# Stepwise changes to a minibinder against a Bacteroidales VOC domain-containing protein

The target was a VOC domain-containing protein from Bacteroidales.

Target sequence: MKKFIAFFEIPTVDFHRAVDFYETVFGVQLPVFECEEEKMACFTEEGETVGAIFHAPDYLPSEKGVIISFNCEDIDQTLEKVLRKGGKIMMPKTKIEVEGRGWFALFADSEGNRVGLYADK

Starting binder sequence: PTFQDLRNIADDIARLIKQYQGNLDALRELRRQIFITMHETYMLDQASDAPDDKRQAAEIMANLKALHAEAYKYSQELKAQ

Every structure and binding outcome described here came from computational prediction, not measurement.

## 1. A69K

The binder's A69, in helix 3, only grazed target E36. With A69K, predicted binding was essentially unchanged, and the starting design remained the running best. The lysine packed against E36, apparently adding little.

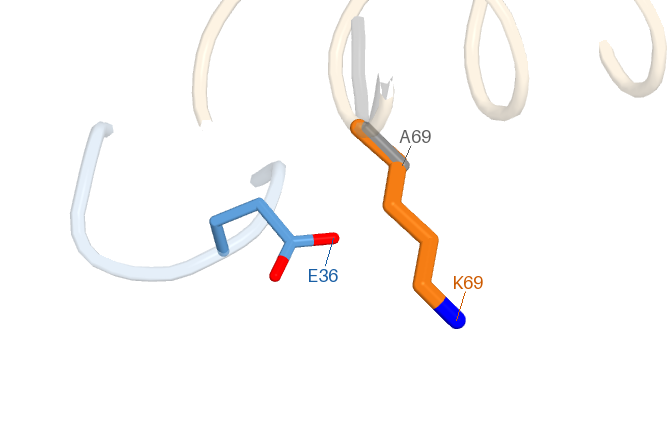
A69K beside target E36, with the old side chain in gray, the new one in orange and the target in blue. Dashes in these pictures mark polar contacts in a single prediction; the text goes by what most predictions agree on, which may be fewer bonds.

## 2. R32M

In binder helix 2, R32 lay against target F7 and E9 and formed a salt bridge with the latter. R32M was computed to be favorable and was carried forward. Methionine still touched both residues without the bridge, suggesting that a long, charged side chain cost more here than it returned.

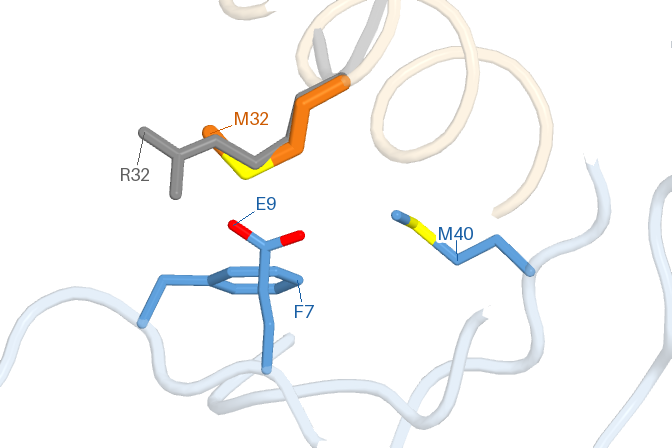
R32M with target F7, E9 and M40.

## 3. A69K

A69K was tried again on the new running best, where the alanine still barely reached target E36. The design ranked about the same, and the change was dropped. Once more, the lysine rested on E36 without evident benefit.

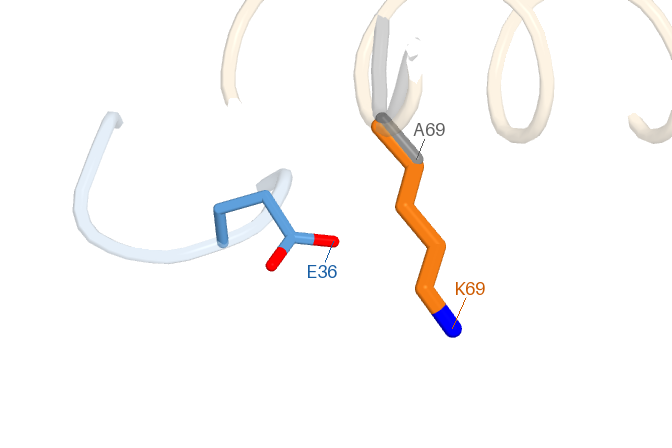
A69K next to target E36.

## 4. F35Y

The binder's F35, in helix 2, sat among target F33, E34, C35, E38, K39 and M40. F35Y reduced predicted binding and was discarded. Tyrosine reached target F54 and hydrogen-bonded to E38 but left E34 and K39. Its hydroxyl may have been costly to bury in this partly nonpolar site.

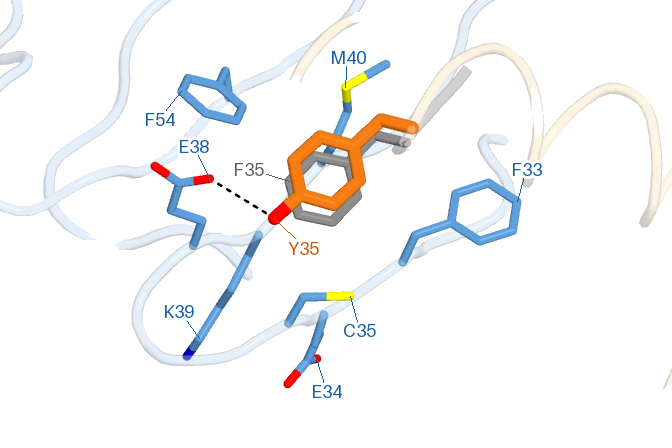
F35Y among target F33, E34, C35, E38, K39, M40 and F54.

## 5. L16D, K65R and A69K

Binder L16, in helix 1, had no lasting target contact, while K65 and A69 in helix 3 brushed target C35 and E36, respectively. Together, L16D, K65R and A69K ranked higher and gave the new running best.

R65 hydrogen-bonded to the backbone of target E34, and K69 packed against E36. Binder M32 and F35 also gained contact with target F54. Since A69K alone had been neutral, the arginine's bond was a plausible contributor, but neither K65R nor L16D was tested separately.

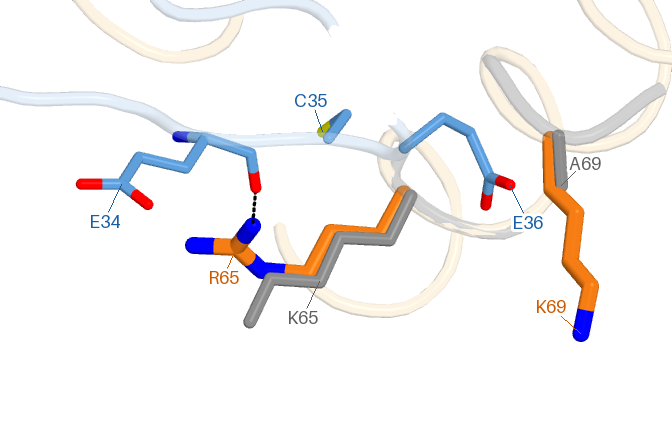
K65R and A69K with target E34, C35 and E36.

## 6. E40M, H68I and Y72H

Binder E40, in helix 2, grazed target T49. In helix 3, H68 lay against target C35, E36 and E38, hydrogen-bonding to E38, while Y72 covered E36 through E38 and bonded to E37. The combination of E40M, H68I and Y72H was computed to be strongly unfavorable and was rejected.

M40 remained peripheral and H72 kept the bond to E37, but I68 touched only C35. Both helix 3 positions had let go of target E38, a likely cost, although no single change could be blamed.

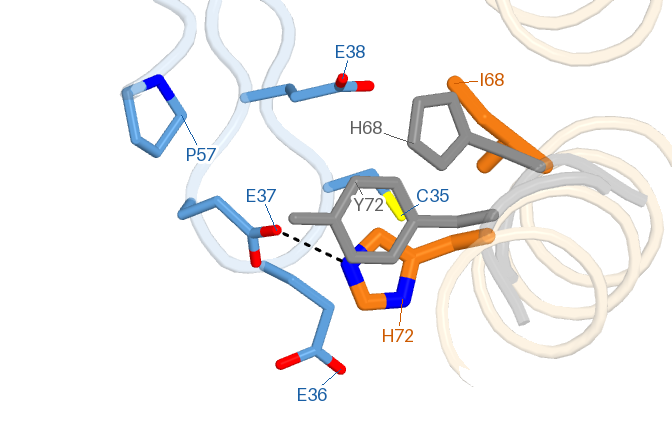
H68I and Y72H with target C35, E36, E37, E38 and P57.

## 7. R28Q, H39R and Y42E

Along binder helix 2, R28 formed a salt bridge with target E9, and H39 and Y42 both rested on target P31 and F33. H39 also touched target C42 and hydrogen-bonded to T44 and T49. With R28Q, H39R and Y42E, the design ranked far lower and was set aside.

Q28 lost the bridge, R39 lost T49, and E42 lost P31. Any of these losses could have mattered, as could adding a carboxylate against an acidic target.

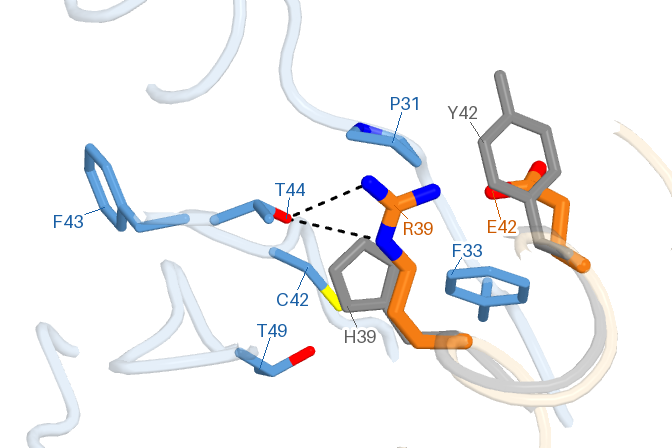
H39R and Y42E with target P31, F33, C42, F43, T44 and T49.

## 8. I36V

Binder I36, in helix 2, leaned on target F7. Shortening it through I36V left predicted binding about the same, so isoleucine stayed. Valine still reached F7, which perhaps sufficed, even though binder H39 lost its hydrogen bonds to target T44 and T49.

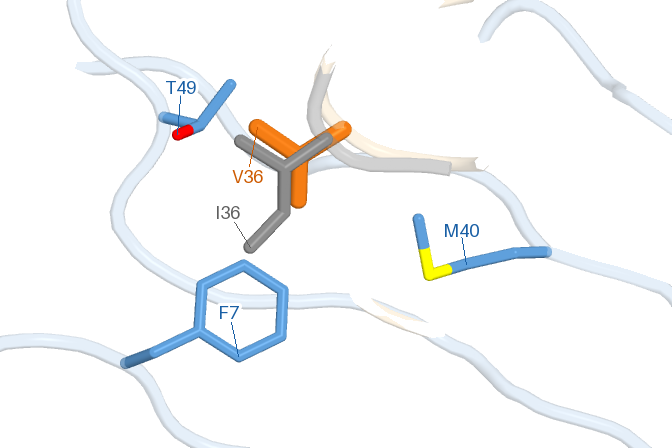
I36V with target F7, M40 and T49.

## 9. M32N

By this step, binder M32 touched target F7, E9, M40 and F54. M32N was computed to be roughly neutral and was not adopted. Asparagine traded that packing for a hydrogen bond to E9. The gain in step 2 may therefore have owed more to removing arginine than to methionine itself.

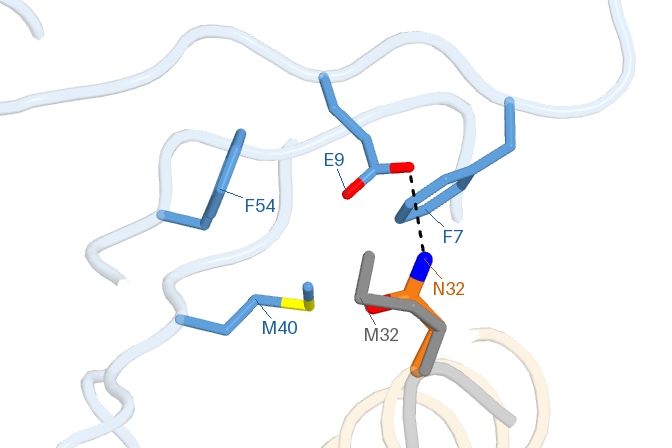
M32N with target F7, E9, M40 and F54.

## 10. R31E

In binder helix 2, R31 lay along target E38 and formed a salt bridge with it. Predicted binding was greatly reduced by R31E, and arginine was retained. The glutamate placed a negative charge beside E38, and the bridge between binder R28 and target E9 also disappeared. Turning attraction into repulsion was the likely cause.

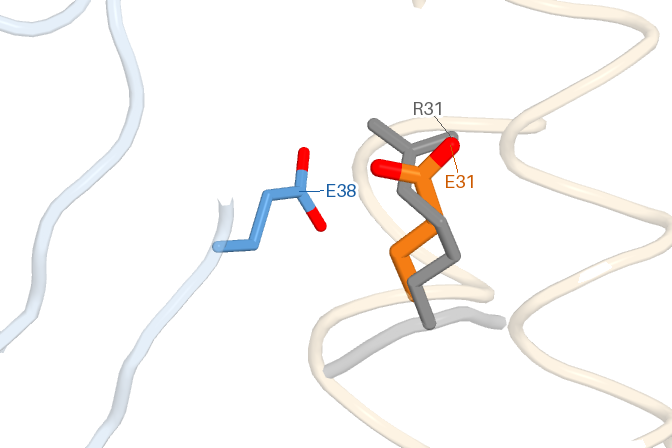
R31E opposite target E38.

## 11. H39N

Binder H39 packed against target P31, F33, C42 and T49 and hydrogen-bonded to T44 and T49. H39N improved predicted binding and became part of the running best. Asparagine kept both bonds while packing only against F33 and C42. No new contact explained the gain, though the smaller amide may have met the threonines with less strain.

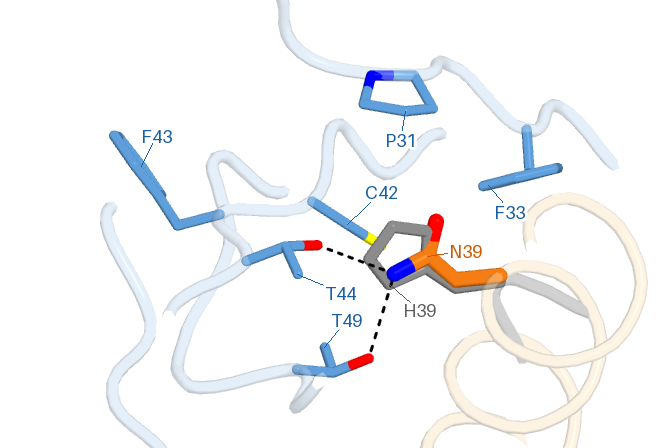
H39N with target P31, F33, C42, F43, T44 and T49.

## 12. Y42R

The ring of binder Y42 covered target P31 and F33. Y42R ranked about level with the running best and was not kept. Arginine touched the same residues, so its long side chain could apparently stand in for the ring.

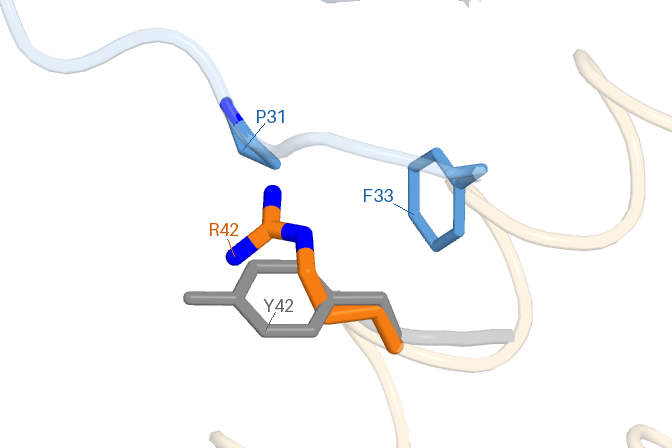
Y42R against target P31 and F33.

## 13. M32L, N39L and Y42F

Binder M32 touched target E9, M40 and F54, N39 bonded to target T44 and T49, and Y42 lay on target P31 and F33. Made together, M32L, N39L and Y42F were computed to be unfavorable and were dropped.

L32 settled against F7 and M40, and F42 preserved the tyrosine's contacts. L39 packed broadly but could not hydrogen-bond to the threonines, a plausible cause that this step did not isolate.

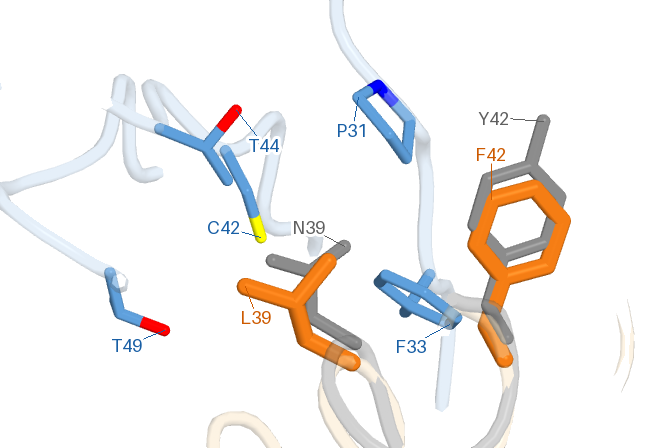
N39L and Y42F with target P31, F33, C42, T44 and T49.

## 14. F35G

Binder F35 was now surrounded by target F33, C35, E38, M40 and F54. The F35G design ranked far lower, and phenylalanine stayed. Glycine made only glancing contact with target F33, M40 and C42, probably leaving a hydrophobic hollow unfilled.

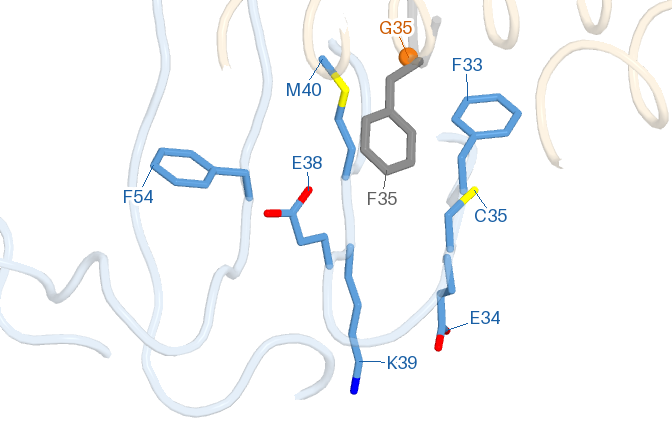
F35G among target F33, E34, C35, E38, K39, M40 and F54.

## 15. R31K, M32R and F35V

Binder R31 paired with target E38, M32 touched target E9, M40 and F54, and F35 filled the adjoining hollow. Predicted binding was reduced with R31K, M32R and F35V, and none was kept.

K31 preserved the salt bridge and R32 restored one to E9, but V35 reached only target F33 and M40. Earlier steps made both the missing ring and the returning arginine reasonable suspects.

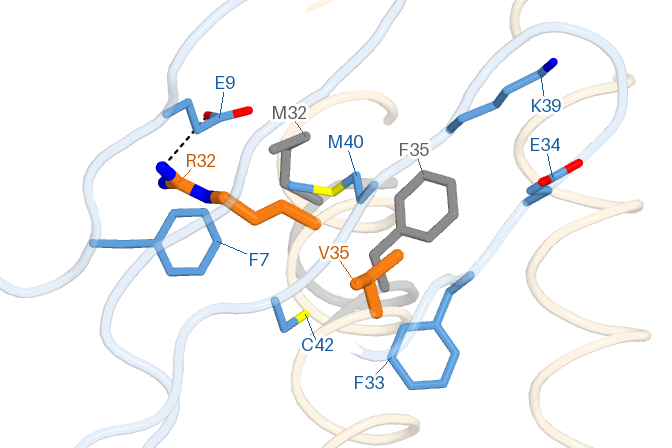
F35V and M32R with target F7, E9, F33, E34, K39, M40 and C42.

## 16. M32L, M38L and N39M

In binder helix 2, M32 met target E9, M40 and F54, M38 met target F33 and C35, and N39 bonded to target T44 and T49. Combining M32L, M38L and N39M gave a design that ranked lower, leaving the running best in place.

L32 touched F7 and M40, L38 lost C35, and M39 reached target P31 but formed neither hydrogen bond. As in step 13, lost polarity at position 39 was a possible cause, though both steps also included M32L.

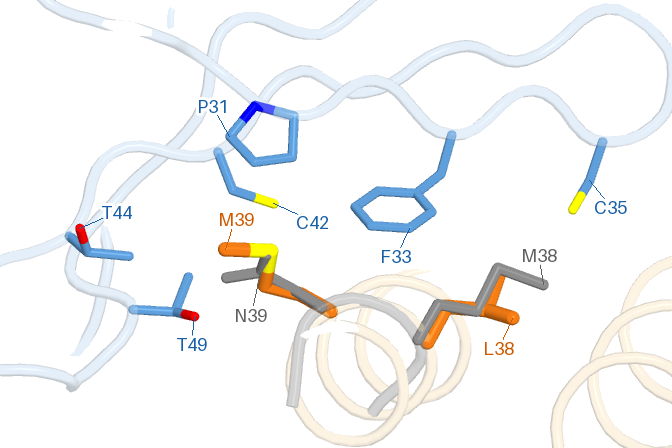
N39M and M38L with target P31, F33, C35, C42, T44 and T49.

## 17. N39M, H68I and K69F

Binder N39 hydrogen-bonded to target T44 and T49, H68 did so to target E38, and K69 rested on target E36. N39M, H68I and K69F were jointly computed to be strongly unfavorable and were discarded.

F69 still touched E36, but M39 lost the threonines and I68 retained only target C35. Stripping hydrogen bonds from both helices probably contributed, although the individual effects were not separated.

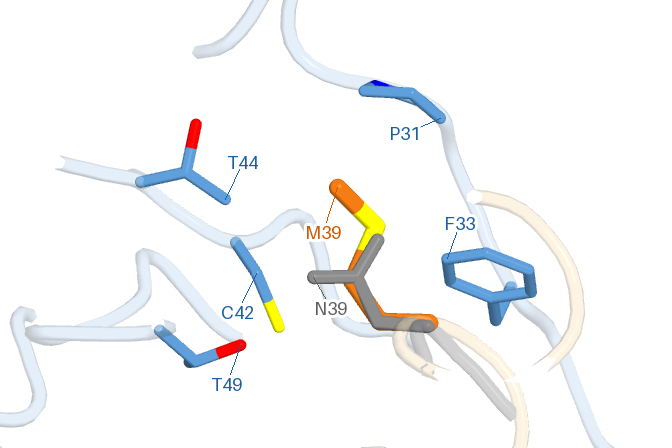
N39M with target P31, F33, C42, T44 and T49.

## The final design and what the predictions favored

The best design came from step 11 and carried L16D, R32M, H39N, K65R and A69K. It ranked far higher than the start, and its interface was predicted with confidence.

Final binder sequence: PTFQDLRNIADDIARDIKQYQGNLDALRELRMQIFITMNETYMLDQASDAPDDKRQAAEIMANLRALHKEAYKYSQELKAQ

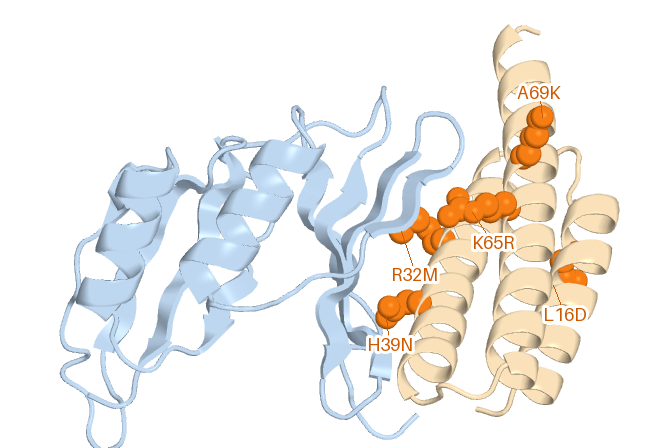
The final complex, with the target in pale blue, the binder in pale orange and the changed side chains as orange spheres.

On binder helix 2, the predictions favored phenylalanine at position 35 against target F33, M40 and F54, a positive charge at 31 facing target E38, and a compact polar residue at 39 bonding to target T44 and T49. Other binder positions were more tolerant: methionine or asparagine served at 32, where arginine ranked lower than methionine, isoleucine or valine at 36, and tyrosine or arginine at 42.

On helix 3, where the evidence came from combined changes, the predictions favored binder R65, H68 and Y72, which hydrogen-bonded to target E34, E38 and E37, respectively. They argued against an acid at binder position 31, against shrinking F35 or adding a hydroxyl to it, and, less directly, against nonpolar replacements at 39 and 68.